User: The target is an anti-sigma factor antagonist from Gammaproteobacteria.

Target sequence: MLLKHRTQDNVDIVELGGRLVMADAAQARSELLAVVRRGTGRLVVDLSDVGFVDSSGLSVLIAAFKAIEERSGKMVLAGLSPEIQALLELTRLNEIFLVFADAERAVEYLVSAE

Starting antibody Fv, with heavy (HC) and light (LC) chains each numbered sequentially: VH: QVQLVQSGAEVKKPGSSVKVSCKASGYAFFDEAFSWVRQAPGQGLEYLGYIILDDGKTNYNDKFKGRVTITADKSTSTAYMELSSLRSEDTAVYYCARSFNDILPGSLDVWGQGTMVTVSS VL: DVVMTQSPLSLPVTLGQPASISCRSSQSLKSRHGYDNLYWFQQRPGQSPRRLIYKGYERLSGVPDRFSGSGSGTDFTLKISRVEAEDVGVYYCMQSKQLPPTFGQGTKLEIK

Backbone model:
């Protein structure tokens, strides 16, 4: 699992790659929470290069969401495959996460929303 | 497909306790929450509390604090609700309800069939 | 606790006609993300409740499109565009913004 972080228009963008599964969950959680603690309070998690997510991977996303909520920030998702989108719907996480086609649209949303 | 199956009806005397079980089948997440809601005959819905299946953390409605205990067995995906010091006004159908994530533990996505508890002398 | 107030408590309706149920909360249910922490449930006679609407307006998959939710903040409405026989039952709104979740008193929908 690969994690890259950049900032654009005062929005943190975290790009994940490969698989977000139990073997990588602890590292992904630690790195993502570090971005939440030190970042802008506006976070895009870009899953466009993520091929597979299991329950441990979903828990990482949930942990990041809880952390950004604690600082009154916003977290959105981008670039979900149809398979991962279906998983969000199955778990009712689609009721929690806003999802955008790509990181650019997610950033536009976060910049315009207040 | 997720289903919740509850234990059978109970008839209890005042001052006793009742323990109702709720077993989940189908797809399961370790972050899920089990809630308990009751409905007295002809009345509305009243929330009792929840438990997070994975870590056993609970939250109780203060109205029932001290009388309600919610527990879970993670290995069998079963939640339990115990209500002590029963009174006639505790006569109700007791429902369990499941939330698929612990961010919205009160979302109540799936409901059990209900368990009638009758408290009479 | 957040108080949820429904009206009417009894709603007789002719088959095929619209129905409207109001729900008011004692506090705003608006999340920081712009949606409302408001749910609608249907309880048919002799059955468990089932969830119809979340976020104040979003239908769950499998809920007929004749059901719609609207409103924001403290005032919410559930509408049924054309009542069918299977719609008989009690409808509850519920808030989940603050623990404990609290329900409205229920609205009993009946066919005249």
């Amino acid at each position: 699992m690969l994690l890259k972080h950049r900032t654009q228009d005062n929005v943190d963008i975290v790009e994940l790659g490969g698989r977000l599964v139990m073997a990588d969950a602890a590292q992904a959680r630690s790195e993502l929470l570090a971005v939440v603690r030190r970042g802008t309070g506006r976070l895009v998690v870009d899953l466009s290069d993520v091929g597979f997510v299991d329950s441990s991977g979903l828990s990482v996303l949930i942990a990041a969401f809880k952390a950004i909520e604690e600082r009154s920030g916003k977290m959105v998702l981008a670039g979900l495959s149809p398979e991962i989108q279906a998983l969000l719907e199955l778990t009712r996480l689609n009721e929690i996460f806003l999802v955008f086609a790509d990181a650019e649209r997610a950033v536009e949303y976060l910049v315009s929303a207040e | 497909q997720v289903q919740l199956v509850q234990s059978g009806a109970e008839v209890k005397k005042p001052g006793s306790s009742v323990k109702v079980s709720c077993k989940a089948s189908g797809y399961a997440f370790f972050d899920e929450a089990f809630s308990w809601v009751r409905q007295a005959p002809g009345q509305g819905l009243e929330y009792l509390g929840y438990i997070i299946l994975d870590d056993g953390k609970t939250n109780y409605n203060d109205k029932f604090k001290g009388r309600v205990t919610i527990t879970a067995d993670k290995s069998t995906s079963t939640a339990y609700m115990e209500l002590s010091s029963l009174r006639s006004e505790d006569t109700a159908v007791y429902y369990c309800a499941r939330s698929f994530n612990d961010i919205l533990p009160g979302s109540l996505d799936v409901w059990g069939q209900g368990t009638m508890v009758t408290v009479s002398s | 606790d957040v108080v949820m107030t429904q009206s009417p408590l009894s709603l007789p309706v002719t088959l095929g006609q619209p129905a409207s149920i109001s729900c008011r909360s004692s506090q705003s249910l608006k999340s920081r993300h712009g949606y409302d922490n408001l749910y609608w449930f249907q309880q048919r006679p002799g059955q468990s409740p089932r969830r119809l609407i979340y976020k104040g307006y979003e239908r769950l998959s499998g809920v007929p499109d004749r059901f719609s939710g609207s409103g924001s903040g403290t005032d919410f409405t559930l509408k049924i565009s054309r009542v069918e026989a299977e719609d008989v039952g009690v409808y509850y709104c519920m808030q989940s913004k603050q623990l404990p979740p609290t329900f409205g008193q229920g609205t009993k929908l009946e066919i005249k």

Model: All structures and binding outcomes here are predicted by a model, not measured.

User: The first trial changes HC asparagine 101 to histidine, in CDR-H3. The starting design has no reliable pose from which to read the asparagine's contacts. What happens?

Model: The replacement is a predicted gain and is carried forward. HC His101 hydrogen bonds to the backbone of target Thr91 and rests against target Arg92, Leu93 and Ile96. A ring that is both flat and polar plausibly suits this mix of accessible backbone and hydrophobic side chains.

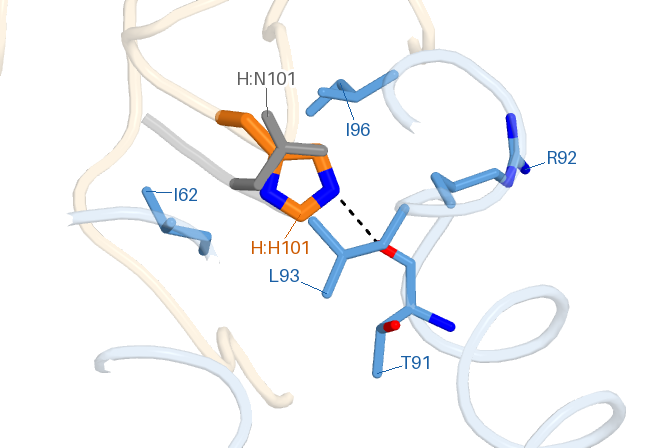
HC asparagine 101 (gray) to histidine (orange), with target Ile62, Thr91, Arg92, Leu93 and Ile96 in blue. Dashes in these pictures mark polar contacts in a single prediction; the text goes by what most predictions agree on, which may be fewer bonds.

User: What about HC phenylalanine 29 to glutamine with HC aspartate 109 to tyrosine? The phenylalanine, in CDR-H1, touches target Ser55 and Thr91, and the aspartate, in CDR-H3, forms a salt bridge with target Arg92.

Model: The pair comes out behind the best design so far in the prediction, and no dependable pose emerges. Losing the aromatic packing, the charge pair or both could be responsible.

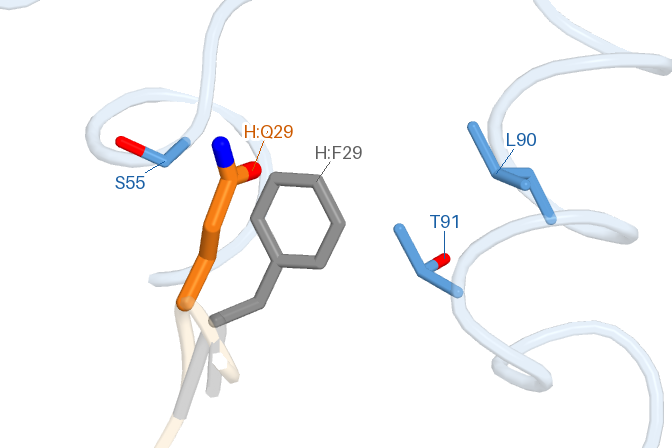
HC phenylalanine 29 to glutamine, with target Ser55, Leu90 and Thr91.

User: Next come HC aspartate 102 to asparagine and LC lysine 55 to tyrosine. The CDR-H3 aspartate pairs with target Lys66, while the CDR-L2 lysine hydrogen bonds to the backbone of target Asn94 and lies against target Glu95.

Model: This is a large predicted loss, and the antibody cannot be placed with confidence. Each replacement removes a charge from a polar contact, so either might account for it.

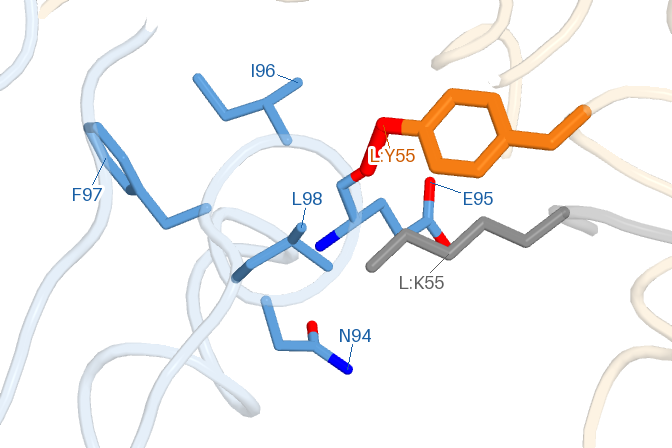
LC lysine 55 to tyrosine, beside target Asn94 through Leu98.

User: How does LC tyrosine 35 to leucine fare? This CDR-L1 tyrosine only grazes target Glu95, Ile96 and Leu98.

Model: The modelled interaction is essentially unchanged, so the tyrosine stays. LC Leu35 settles against target Ile96, Phe97 and Leu98, perhaps just making up for the ring it replaces.

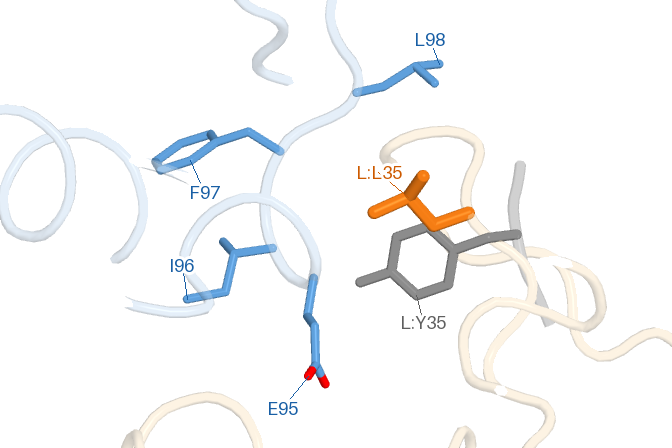
LC tyrosine 35 to leucine, with target Glu95, Ile96, Phe97 and Leu98.

User: And HC aspartate 102 to tyrosine alone, at the salt bridge with target Lys66?

Model: The variant is expected to be a much weaker binder, and its pose is uncertain. The likely reason is that neutral tyrosine cannot balance the lysine's positive charge.

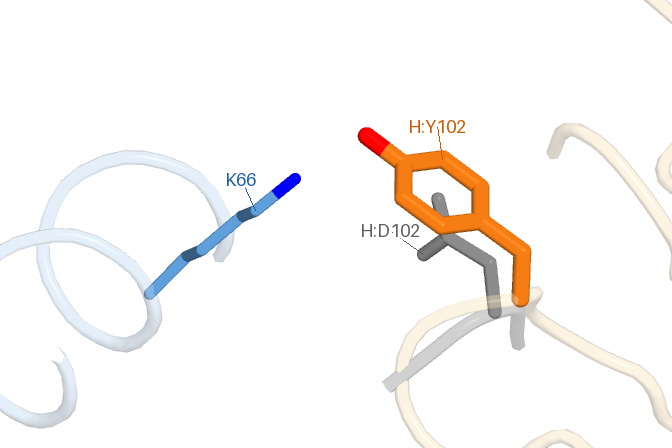
HC aspartate 102 to tyrosine, with target Lys66.

User: What does HC aspartate 102 to phenylalanine do opposite that same target lysine?

Model: The modelled interaction gets weaker, again with no reliable pose. Neither aromatic residue stands in for aspartate, which suggests that the negative charge matters here.

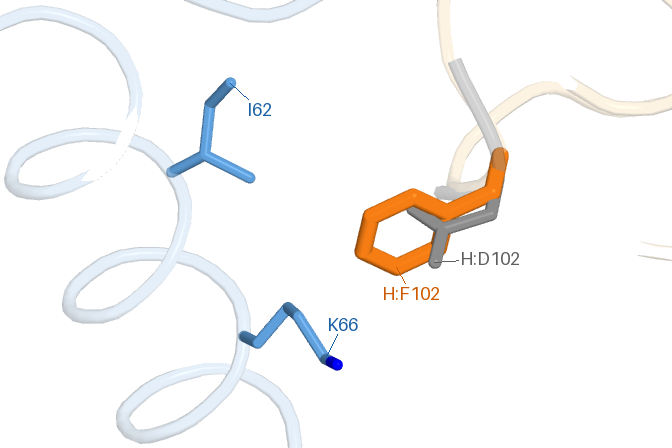
HC aspartate 102 to phenylalanine, with target Ile62 and Lys66.

User: Next is LC histidine 33 to tyrosine, in CDR-L1. The histidine touches target Phe65, Glu69 and Lys74, and hydrogen bonds to that glutamate and, through its own backbone, to target Tyr109.

Model: A large predicted gain makes this the best design so far. LC Tyr33 keeps both hydrogen bonds, adds one to the backbone of target Met75, and nestles among target Phe65, Lys74, Leu98 and Tyr109. Next door, the backbone of LC Arg32 gains a hydrogen bond to target Lys74. The larger ring probably fills this site better while carrying its hydroxyl within reach of a polar partner.

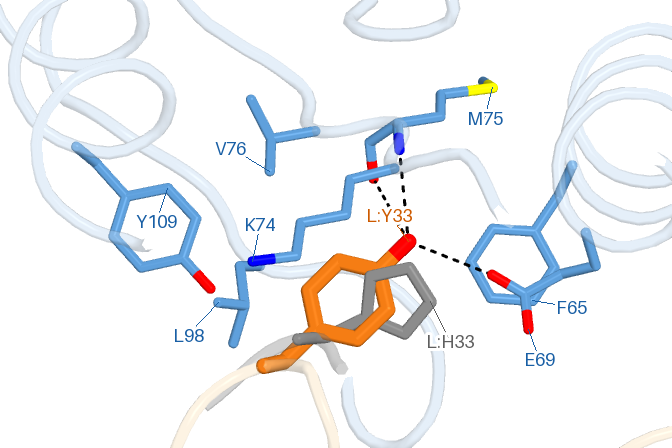
LC histidine 33 to tyrosine, with target Phe65, Glu69, Lys74, Met75, Leu98 and Tyr109.

User: What about HC histidine 101 to asparagine with HC glycine 106 to glutamine, both in CDR-H3? The histidine bonds to the backbone of target Thr91 and touches target Leu93 and Ile96. The glycine has no lasting contact.

Model: The prediction comes out about level, and neither replacement is kept. HC Asn101 still reaches target Thr91 and Leu93 but not Ile96, while HC Gln106 finds no consistent partner. HC Phe29, Phe30 and Phe100 gain packing, and HC Ile103 and Leu104 lose some. These shifts may cancel, and the histidine appears dispensable in this setting.

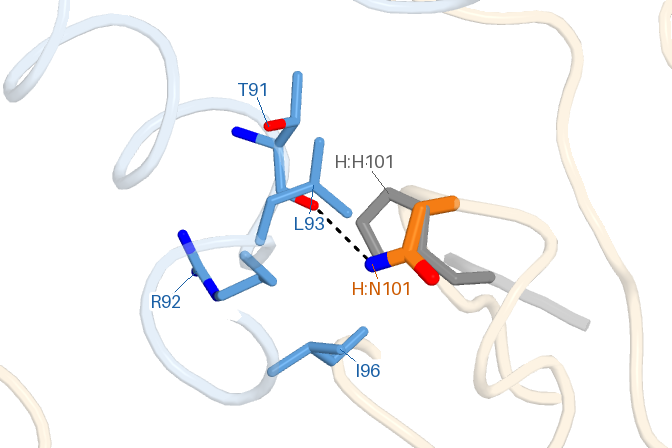
HC histidine 101 to asparagine, with target Thr91, Arg92, Leu93 and Ile96.

User: How about HC leucine 104 to arginine? This CDR-H3 leucine lies against target Glu95 and Ile96.

Model: It falls far behind in the prediction and yields no trustworthy pose. Despite the nearby glutamate, the position seems to need hydrophobic packing that a long, charged side chain supplies poorly.

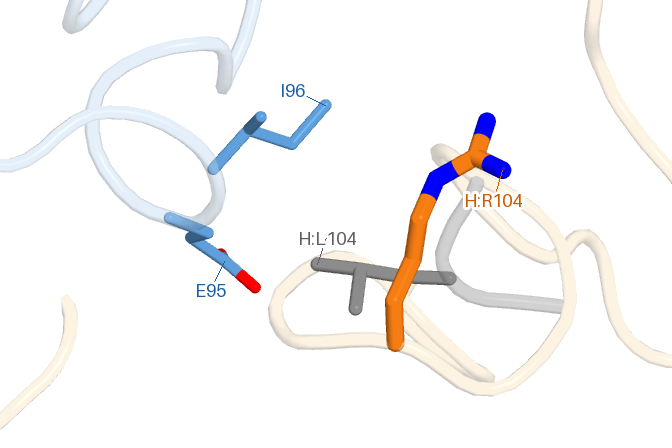
HC leucine 104 to arginine, overlaid on the earlier design's pose, with target Glu95 and Ile96.

User: The next trial combines HC isoleucine 103 to tryptophan and HC serine 107 to histidine, in CDR-H3. The isoleucine contacts target Phe65, Lys66 and Ile96, and the serine just brushes target Glu95.

Model: The result is a predicted loss. HC Trp103 keeps those partners and adds target Ile62, and HC His107 hydrogen bonds to target Glu95. However, HC Leu104 loses contact with that glutamate, and LC Tyr54 loses its hydrogen bond to target Asn94. Bulk at either position may displace useful neighbours.

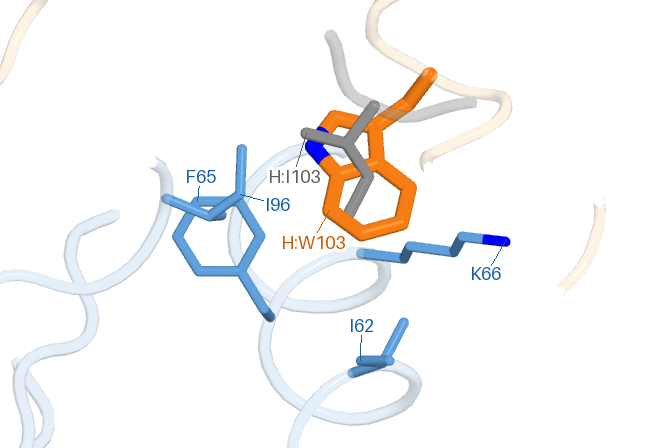
HC isoleucine 103 to tryptophan, with target Ile62, Phe65, Lys66 and Ile96.

User: And HC phenylalanine 29 to asparagine, where the ring meets target Ser55 and Thr91?

Model: The modelled interaction gets much weaker, with no settled pose. Since this replacement comes alone, it suggests that the ring provides packing that a small amide cannot.

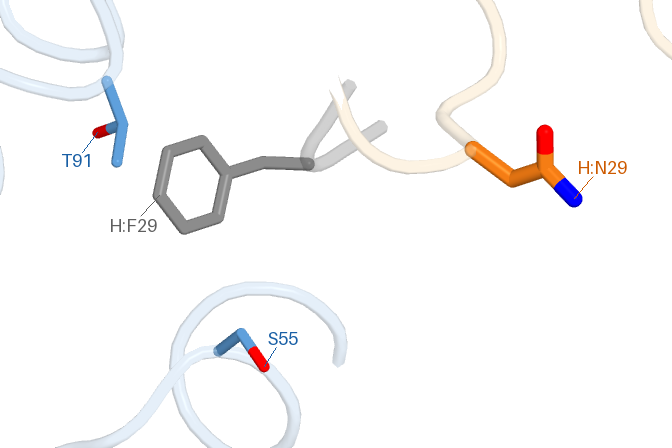
HC phenylalanine 29 to asparagine, overlaid on the earlier design's pose, with target Ser55 and Thr91.

User: What about HC isoleucine 103 to glutamine with LC tyrosine 33 to tryptophan? The isoleucine sits against target Phe65, Lys66 and Ile96. The tyrosine also meets target Phe65 and hydrogen bonds to target Glu69, Met75 and Tyr109.

Model: This is expected to be a far weaker binder, and its placement is unresolved. Glutamine may be too polar for its patch, or tryptophan may fit poorly and lack a needed hydroxyl. The trial cannot separate the two.

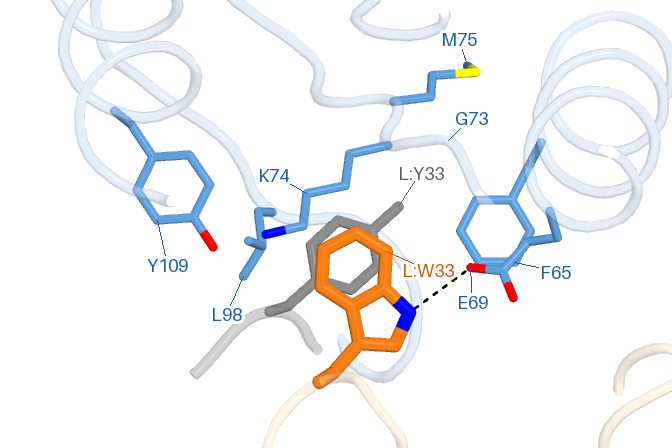
LC tyrosine 33 to tryptophan, with target Phe65, Glu69, Lys74, Met75, Leu98 and Tyr109.

User: Next are HC glycine 106 to asparagine and LC leucine 60 to aspartate. The glycine has no regular target partner, and the leucine, in CDR-L2, only skims target Arg92 and Glu95.

Model: The pair comes out ahead in the prediction, and both are carried forward. LC Asp60 forms a salt bridge with target Arg92, though it also sits near the like charge of target Glu95. HC Asn106 makes no persistent contact, and HC Phe30 loses touch with target Leu58. The new bridge is a plausible cause, but an effect of the asparagine on loop shape cannot be excluded.

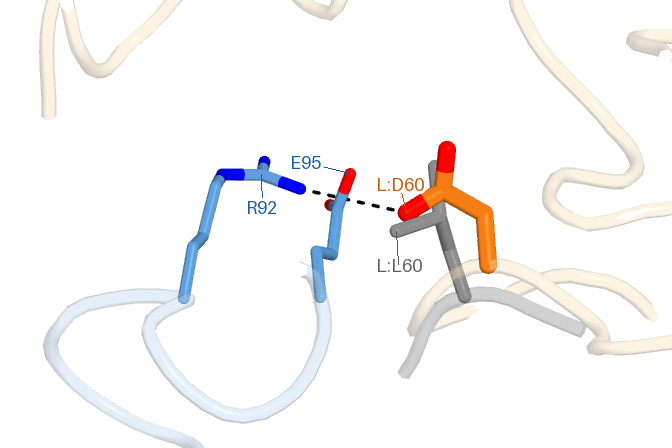
LC leucine 60 to aspartate, with target Arg92 and Glu95.

User: How do HC phenylalanine 29 to methionine and HC histidine 101 to tryptophan fare together? The phenylalanine now touches target Leu90 and Thr91, and the histidine touches target Ile62 and Ile96.

Model: They bring a large predicted loss. HC Trp101 packs more widely and hydrogen bonds to the backbone of target Thr91 and Arg92. Meanwhile, HC Met29 touches target Ser55 instead, HC Phe30 loses target Thr91 and Leu93, and HC Asp109 nears the like charge of target Glu95, although a similar repulsion between HC Arg98 and target Arg92 disappears. Disturbed CDR-H1 packing may outweigh the new contacts, with either replacement a possible cause.

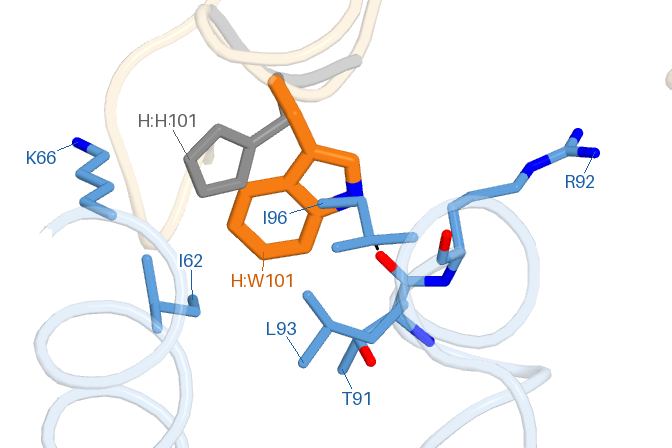
HC histidine 101 to tryptophan, with target Ile62, Lys66, Thr91, Arg92, Leu93 and Ile96.

User: Where does that leave the design?

Model: The overall best carries HC His101, HC Asn106, LC Tyr33 and LC Asp60. It is expected to be a much stronger binder than the start, with moderate confidence in its modelled interface.

Its sequence: VH: QVQLVQSGAEVKKPGSSVKVSCKASGYAFFDEAFSWVRQAPGQGLEYLGYIILDDGKTNYNDKFKGRVTITADKSTSTAYMELSSLRSEDTAVYYCARSFHDILPNSLDVWGQGTMVTVSS VL: DVVMTQSPLSLPVTLGQPASISCRSSQSLKSRYGYDNLYWFQQRPGQSPRRLIYKGYERDSGVPDRFSGSGSGTDFTLKISRVEAEDVGVYYCMQSKQLPPTFGQGTKLEIK

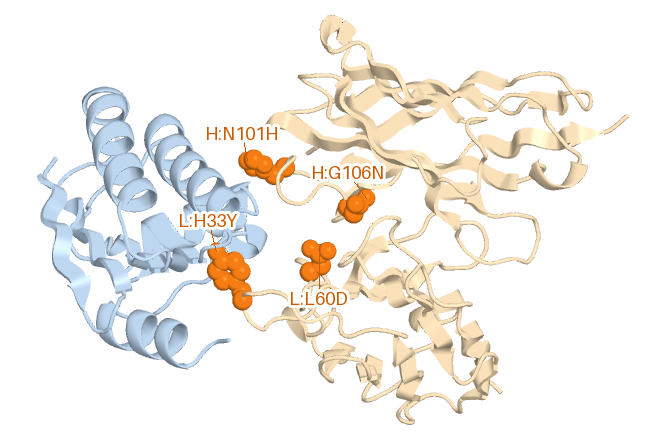
The whole final complex, with the target pale blue, the binder pale orange and side chains that differ from the start as orange spheres.

User: What does this target want from a binder?

Model: The predictions favor a hydrophobic centre bordered by matched charges. HC Phe100, Ile103 and Leu104 gather around target Ile96, joined by HC His101, which helps initially but later appears replaceable. The rings of HC Phe29 and Phe30 cover the area around target Thr91. Tyrosine is clearly preferred over histidine at LC position 33, where it combines packing with hydrogen bonds to target Glu69 and the Met75 backbone.

At the border, the favored design sets HC Asp102 against target Lys66, and HC Asp109 and LC Asp60 against target Arg92, while LC Arg32 and Arg51 pair with target Glu69 and Glu95, respectively.

The predictions argue against an aromatic residue at HC position 102, arginine at HC position 104 and a small polar residue at HC position 29. Extra bulk also calls for caution: every variant with a new tryptophan falls behind, even when it adds contacts, though each carries a second replacement.